# Substitutions in an antibody Fv against a DUF1059 domain-containing protein

The target is a bacterial DUF1059 domain-containing protein: MKQNELGLKNGKWLIANCGNYPSESNCKVVLMAPDNQREDLLDAVVDHAVKCHGHANNRELRNEISKMLETMIVS

The starting heavy chain (HC) and light chain (LC) variable domains, each numbered sequentially: VH: QVQLQQSDAELVKPGASVKISCKASGYTSPILFIHWVKQKPEQGLEWIGYILISSGSTKYNEKFKGKATLTADKSSSTAYMQLNSLTSEDSAVYFCKMEYGHYWGQGTTLTVSS VL: DIVMTQSQKFMSTSLGNRVSVTCKASQNIRYNVAWFQQKPGQSPKTLIYSASRRASGVPDRFTGSGSGTDFTLTINNVQSEDLAEYFCQQTYTDPLTFGGGTKLEIK

Here is the predicted structure of the unmutated complex.
């Protein structure tokens, strides 16, 4: 995998990858942000889950999404 | 295919308790909210609450607090709803569903009769 | 609690026609509405979520529209198998609430 071909800044990144989970739409959306933008990423992933996957917008959803975030070190 | 399989119909006496199951199979997301819905012909559909399978976290419609208790078995992806102190007003079809109704269980008919 | 109102309890139409089932929320709920079809003796089936997104396997003659407080389920080219009751549900805030339902009859 050639992550640095995307022009990403070096450092710790957070990733939400719908492709890791089966879905009705076979969703392959990947959302990612630098670690210092965790809350911005969570806002985006929650919006995606609510709009595109039909979840209710509640704090349990956000909490579970927060636990599912993966990390990647770009170097 | 994703499927929600509910336990069989129940005929019980007033004052008893019943535990209805809802097993998710086919695929599961780590974010699996199972909602419970009551349907009576004259009163339409009422939302009882939900449970998040992974954590056991619950939310209840205030009308059903004390009546319904939601639990889950994460290892089997099974949600349970216990209904207590049954009366004839609890006679209904009860559905489980995955959040936003992507999939519905087949329903469990509860009849409370003396 | 958010009240979801389906003002028409019954609707009648002919095969091939277009019908619109309406649902009004008591407050702004953005796009947070779902539509369900329930045939006699069956469990509900999800048609539309997030106001306008069709669930998997739902024919494209079913469309959802609206935002805010006024929402519409439109059934184009009504087929005989569309004989059912249709419910809206708001998914904006707890407790989640349903409309009273609209029974579609096909003459």
């Amino acid at each position: 995998m050639k992550q640095n071909e995307l022009g990403l800044k070096n450092g710790k990144w957070l990733i939400a990858n719908c492709g890791n989970y089966p879905s009705e739409s076979n969703c392959k959306v990947v959302l990612m942000a630098p670690d210092n933008q965790r809350e911005d990423l969570l806002d985006a992933v929650v919006d995606h889950a609510v709009k595109c996957h039909g979840h209710a917008n509640n704090r349990e959803l956000r909490n579970e999404i927060s636990k599912m975030l993966e990390t990647m070190i770009v170097s | 295919q994703v499927q929600l399989q509910q336990s069989d119909a129940e005929l019980v006496k007033p004052g008893a308790s019943v535990k209805i199951s809802c097993k998710a199979s086919g695929y599961t997301s780590p974010i699996l909210f199972i909602h419970w819905v009551k349907q009576k012909p004259e009163q339409g559909l009422e939302w009882i609450g939900y449970i998040l399978i992974s954590s056991g976290s619950t939310k209840y419609n205030e009308k059903f607090k004390g009546k319904a208790t939601l639990t889950a078995d994460k290892s089997s992806s099974t949600a349970y709803m216990q209904l207590n102190s049954l009366t004839s007003e609890d006679s209904a079809v009860y559905f489980c569903k995955m959040e936003y109704g992507h999939y519905w269980g087949q329903g469990t008919t509860l009849t409370v009769s003396s | 609690d958010i009240v979801m109102t389906q003002s028409q309890k019954f609707m009648s139409t002919s095969l091939g026609n277009r019908v619109s089932v309406t649902c009004k929320a008591s407050q702004n709920i953005r796009y947070n509405v779902a539509w369900f079809q329930q045939k006699p003796g069956q469990s509900p089936k999800t048609l539309i979520y997030s106001a306008s997104r069709r669930a998997s396997g739902v024919p494209d003659r079913f469309t959802g529209s609206g935002s805010g407080t006024d929402f519409t389920l439109t059934i184009n080219n009504v087929q005989s198998e569309d004989l059912a009751e249709y419910f809206c549900q708001q998914t904006y805030t707890d407790p989640l609430t349903f409309g009273g339902g609209t029974k579609l009859e096909i003459k």

Every structure and effect described here comes from computational prediction rather than measurement.

## HC F33I and LC Y31V

This candidate is predicted to bind far worse than the starting design. HC F33 lies against target E60 and L61, and LC Y31 against target V50 and K51. With both rings replaced by smaller, branched side chains, the model cannot place the antibody reliably. Lost aromatic surface is a plausible cause, at either site or both.

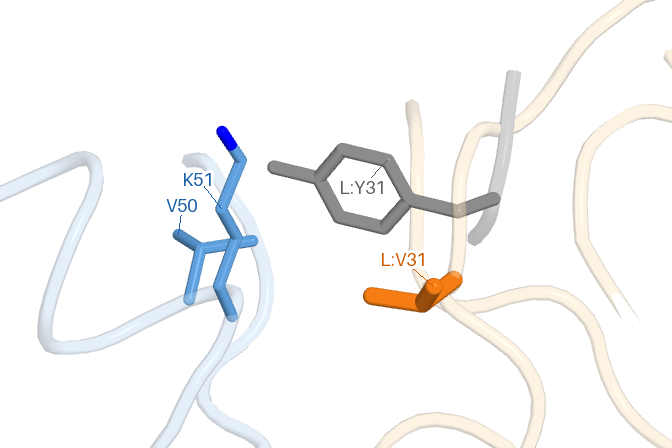
LC Y31V near target V50 and K51, with the old side chain gray, the new one orange and target residues blue. Throughout, dashed lines are the polar contacts of just the one model drawn; the text goes by what most predictions agree on, which may be fewer bonds.

## HC Y27E and LC S56Y

With HC Y27E and LC S56Y, predicted binding appears unaffected. HC position 27 loses contact with target P22. LC Y56 still touches target E24 but lacks the serine's backbone hydrogen bond, while HC S57 gains a bond to target E60. These small changes may cancel, and neither substitution is kept.

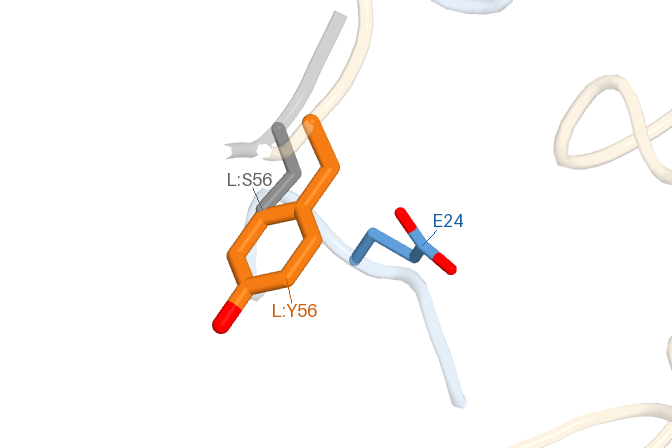
LC S56Y beside target E24.

## HC S54G

For predicted binding, HC S54G is neutral. Glycine removes the hydroxyl that hydrogen-bonds to target E64, suggesting that this bond is worth little, perhaps because water can replace it. Serine stays.

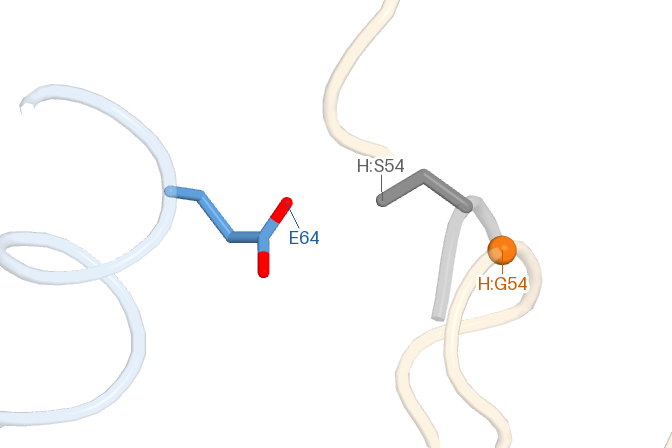
HC S54G beside target E64.

## HC Y27L and HC Y50N

Together, these substitutions make modelled binding about the same. HC L27 loses the tyrosine's contact with target P22. HC Y50 rests on target N58 and E60, whereas the shorter asparagine only grazes N58. Neither ring seems essential here, and the starting sequence remains the working design.

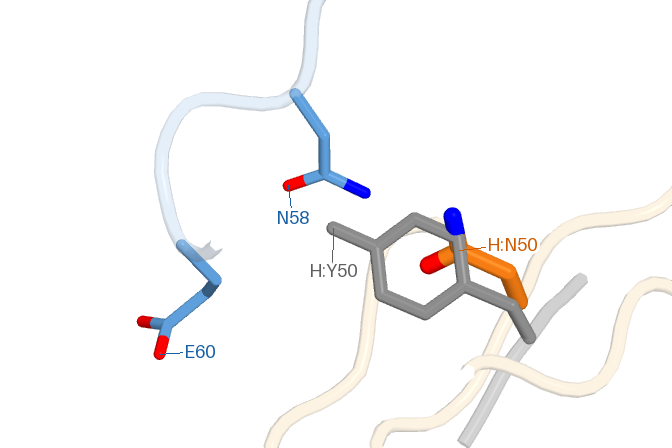
HC Y50N near target N58 and E60.

## HC L52F and HC E99M

If these two are introduced, the predicted verdict is severe impairment. HC E99, in CDR-H3, hydrogen-bonds to target H55 and the backbone of A56, which methionine's side chain is poorly equipped to do. Phenylalanine adds bulk where HC L52 meets target E64. No dependable complex emerges, and either change could be responsible.

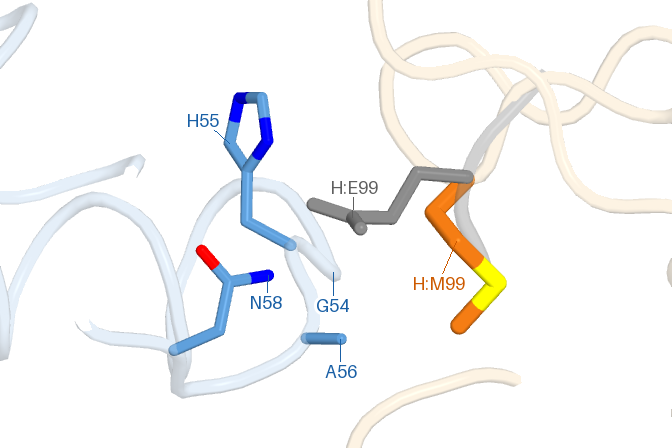
HC E99M near target G54, H55, A56 and N58.

## HC L52K

HC L52K is a predicted regression from the working design. Lysine might seem a natural partner for target E64, but the model finds no convincing binding arrangement. Leucine's compact contact with the glutamate side chain may suit this spot better than a flexible charge.

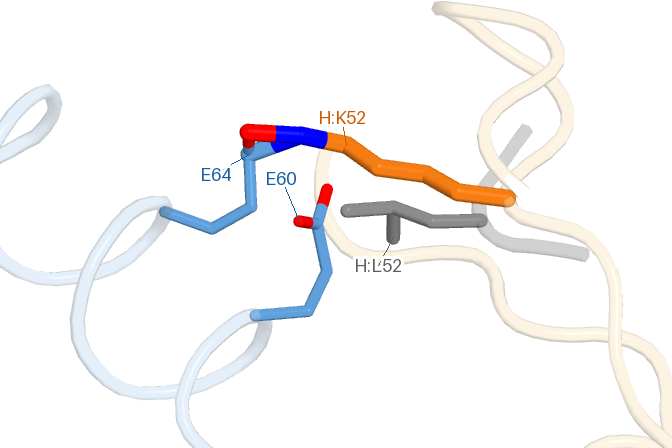
HC L52K near target E60 and E64.

## HC E99D

In the presence of HC E99D, modelled binding appears unchanged. The shorter acid loses the hydrogen bond to target H55, but still touches that residue and bonds to the backbone of target A56. Keeping a carboxylate may be enough. Glutamate stays.

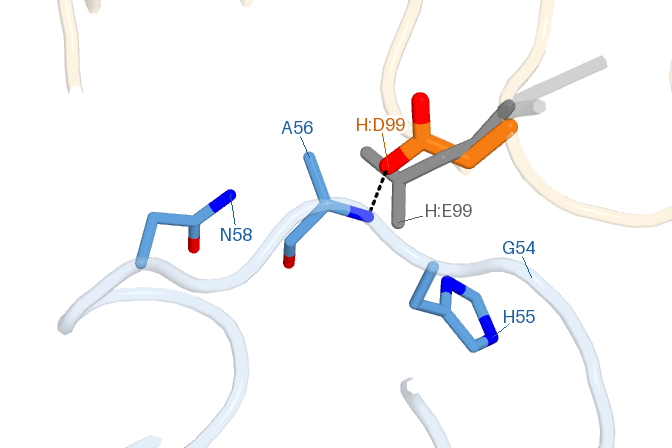
HC E99D near target G54, H55, A56 and N58.

## HC G101P and LC T91R

For binding, this pair is predicted to be beneficial. HC G101 has no consistent contact, while proline meets target E24 and may stiffen CDR-H3. Its neighbors gain hydrogen bonds: HC Y100 to target H53 and the E24 backbone, and HC H102 through its own backbone to E24.

LC T91 only brushes target A56 and N57. Arginine lies against A56, bonds to the backbone of target G54 and makes a main-chain bond with N57. The credit cannot be divided, and both substitutions enter the working design.

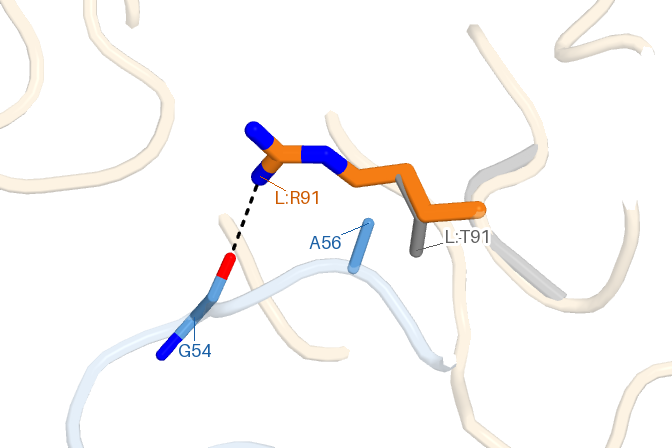
LC T91R near target G54 and A56.

## LC Y31N and LC R91S

These substitutions make predicted binding weaker. LC N31 bonds to the backbone of target K51, but gives up the tyrosine's packing on V50 and K51 and its bond to target D47. LC S91 keeps contact with target A56 while losing the bonds to G54 and N57. Both shorter side chains cover less of the target, which may explain the decline.

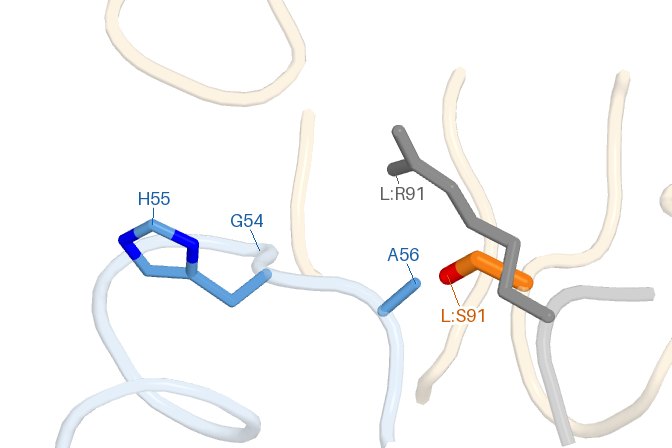
LC R91S near target G54, H55 and A56.

## HC Y27R

If HC Y27R is introduced, no real change in binding is expected. Arginine rests on target P22 as tyrosine does, although HC E99 loses its bond to target A56. Position 27 looks tolerant, and the working design keeps tyrosine.

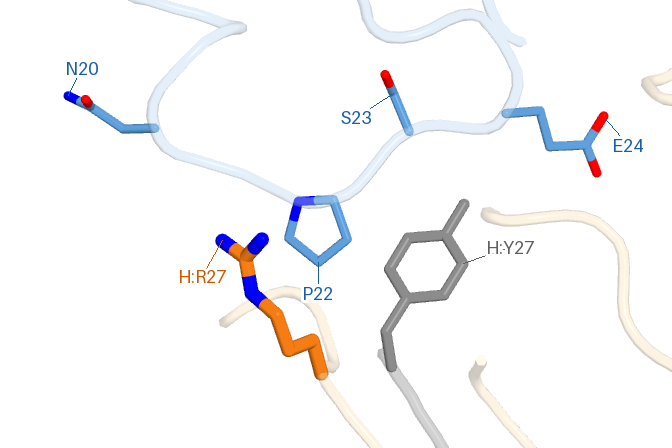
HC Y27R near target N20, P22, S23 and E24.

## HC P30K and HC P101Y

This candidate is a step back in predicted binding. HC K30 keeps the proline's contact with target M68 but loses Y21. HC Y101 shifts from target E24 to P22 and S23, and HC Y100 loses its bonds to target E24 and H53. Removing two prolines may loosen both loops.

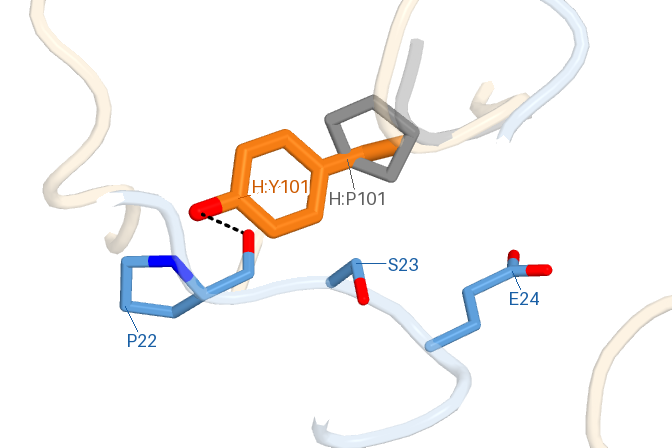
HC P101Y near target P22, S23 and E24.

## HC F33N and HC S57H

With this pair, modelled binding appears diminished. HC H57 hydrogen-bonds to target E60, which serine hardly reaches. However, HC N33 abandons the ring's packing on target E60 and L61, and HC I31 also loses L61. The polar gain probably cannot repay the lost hydrophobic contact.

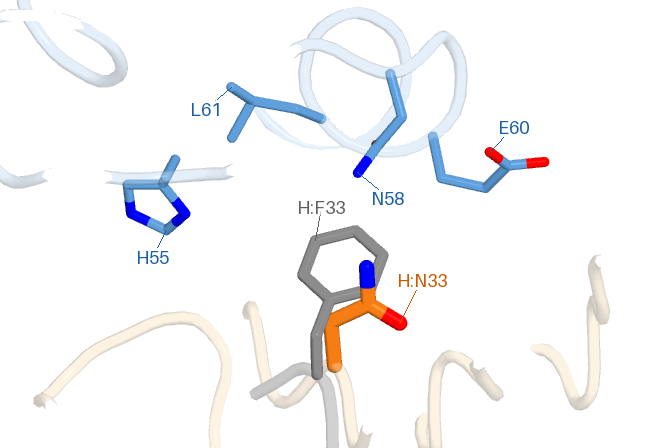
HC F33N near target H55, N58, E60 and L61.

## HC Y100D

HC Y100D is predicted to benefit binding and joins the working design. Aspartate keeps the tyrosine's hydrogen bonds to target H53 and the E24 backbone, along with contact at S23 and H53, but no longer packs against E24 or H55. Elsewhere, HC Y50 gains a bond to target E60.

The contacts do not readily explain the gain, especially as aspartate brings a negative charge close to target E24. A compact hydrogen-bond acceptor may simply fit better.

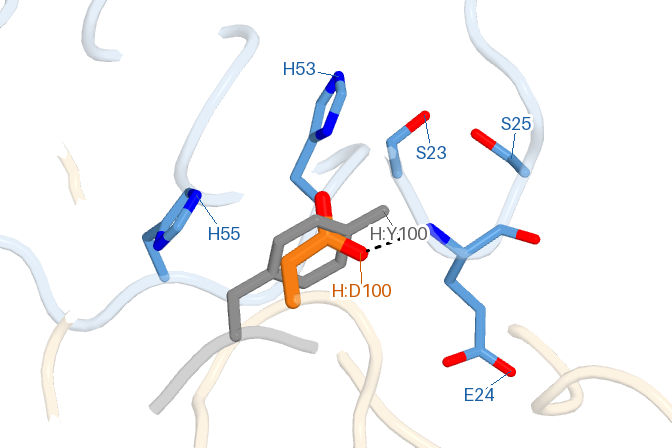
HC Y100D among target S23, E24, S25, H53 and H55.

## HC S29T and HC F33I

These two make computed binding weaker. HC position 29 trades a glancing contact with target Y21 for packing on P22. HC I33 leaves target E60 and L61 and only skims H55, while HC E99 loses its bond to H55. Every replacement of HC F33 has accompanied a decline, though none is tested alone.

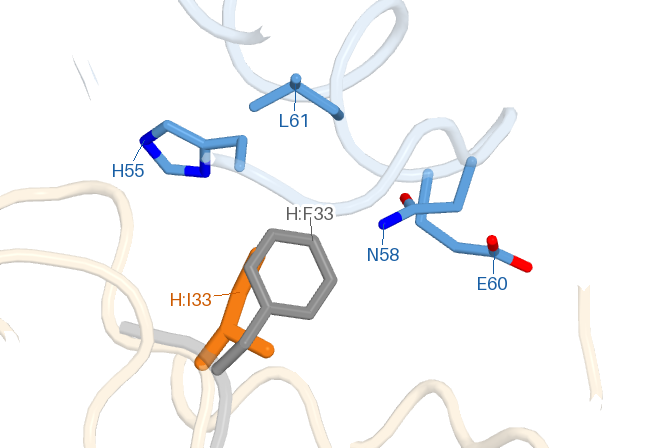
HC F33I near target H55, N58, E60 and L61.

## HC I31L and LC S50T

If both are introduced, the predicted verdict is improvement. HC L31 keeps the isoleucine's contacts with target H55, L61, E64 and M68 and adds I65, so its different branching may fit this largely hydrophobic helix face better. LC T50 keeps the serine's packing and hydrogen bond at target K51 but loses the bond to the V50 backbone. Leucine offers the easier explanation, but neither change is isolated, and both carry forward.

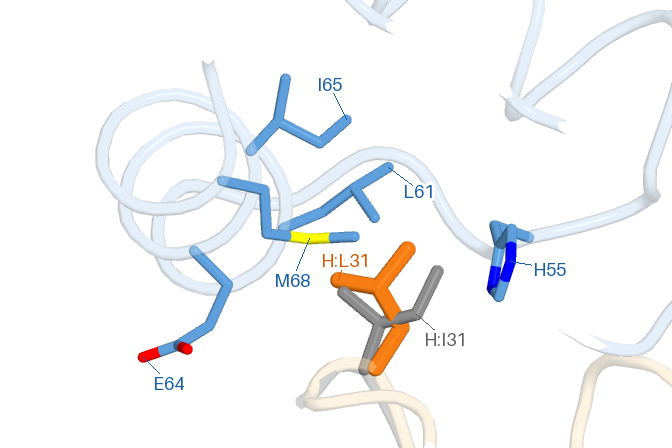
HC I31L among target H55, L61, E64, I65 and M68.

## HC Y27L and HC P101V

This pair is a large predicted regression. HC L27 still touches target P22, and HC V101 still touches S23, so the direct contacts explain little. Nearby, HC D100 loses target S23 and HC S29 loses Y21. Given the earlier tolerance at position 27, losing proline's backbone constraint is the likelier cause.

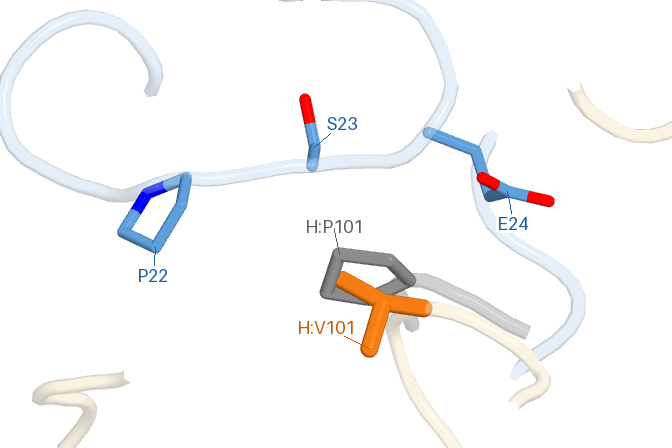
HC P101V near target P22, S23 and E24.

## HC P30S and HC D100Y

In the presence of these substitutions, predicted binding appears greatly diminished. HC S30 loses the proline's packing on target Y21 and M68, making only faint contact with E64 and M68. HC Y100 regains contact with target E24 and H55, yet reverses an earlier favorable change. Both may contribute.

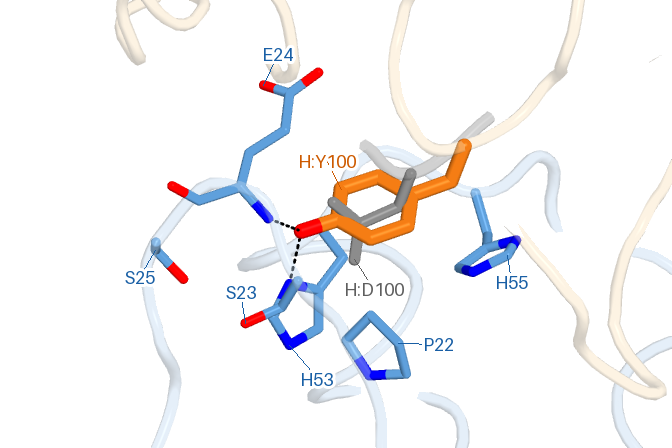
HC D100Y among target P22, S23, E24, S25, H53 and H55.

## HC D100L

For predicted binding, HC D100L is strongly detrimental. Leucine removes the like-charge pairing with target E24 and touches H53 and H55, but loses S23 and the hydrogen bonds to H53 and the E24 backbone. Aspartate and tyrosine both make those bonds, suggesting that they matter more than relieving the repulsion.

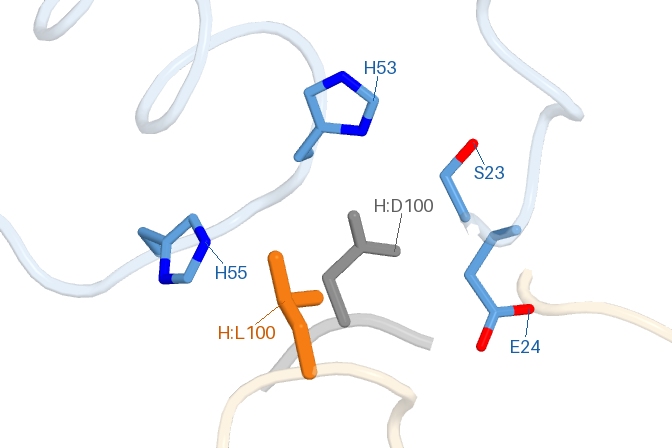
HC D100L near target S23, E24, H53 and H55.

## The final design and what the target wants

The best design carries HC I31L, Y100D and G101P with LC S50T and T91R. It is predicted to bind far better than the start, with moderate confidence in the modelled interface.

Final sequences: VH: QVQLQQSDAELVKPGASVKISCKASGYTSPLLFIHWVKQKPEQGLEWIGYILISSGSTKYNEKFKGKATLTADKSSSTAYMQLNSLTSEDSAVYFCKMEDPHYWGQGTTLTVSS VL: DIVMTQSQKFMSTSLGNRVSVTCKASQNIRYNVAWFQQKPGQSPKTLIYTASRRASGVPDRFTGSGSGTDFTLTINNVQSEDLAEYFCQQRYTDPLTFGGGTKLEIK

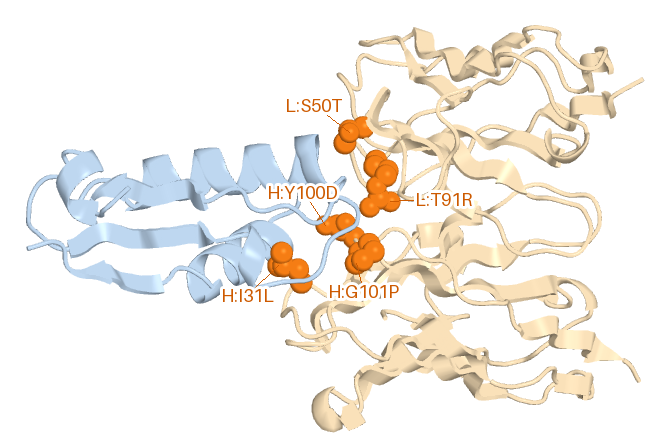
The final complex, with the target pale blue, the binder pale orange and side chains that differ from the start as orange spheres.

The predictions favor hydrophobic coverage of the target helix spanning E60 to M68, with proline at HC 30, leucine at HC 31 and phenylalanine at HC 33. Leucine also fares better than lysine at HC 52. On the helix bearing target V50 and K51, they favor keeping LC Y31, with a small hydroxyl side chain at LC 50.

The target's loops appear to want hydrogen bonds, often to their backbone. Favored choices are an acid at HC 99 for target A56, aspartate at HC 100 for target E24 and neighboring H53, proline at HC 101, and arginine at LC 91 reaching target G54. HC 27 and 54 look more forgiving.

The clearest changes to avoid are leucine at HC 100 and lysine at HC 52. Paired substitutions also argue, less directly, against shrinking HC F33, LC Y31 or LC R91, removing the acid at HC 99, or replacing the prolines at HC 30 and 101.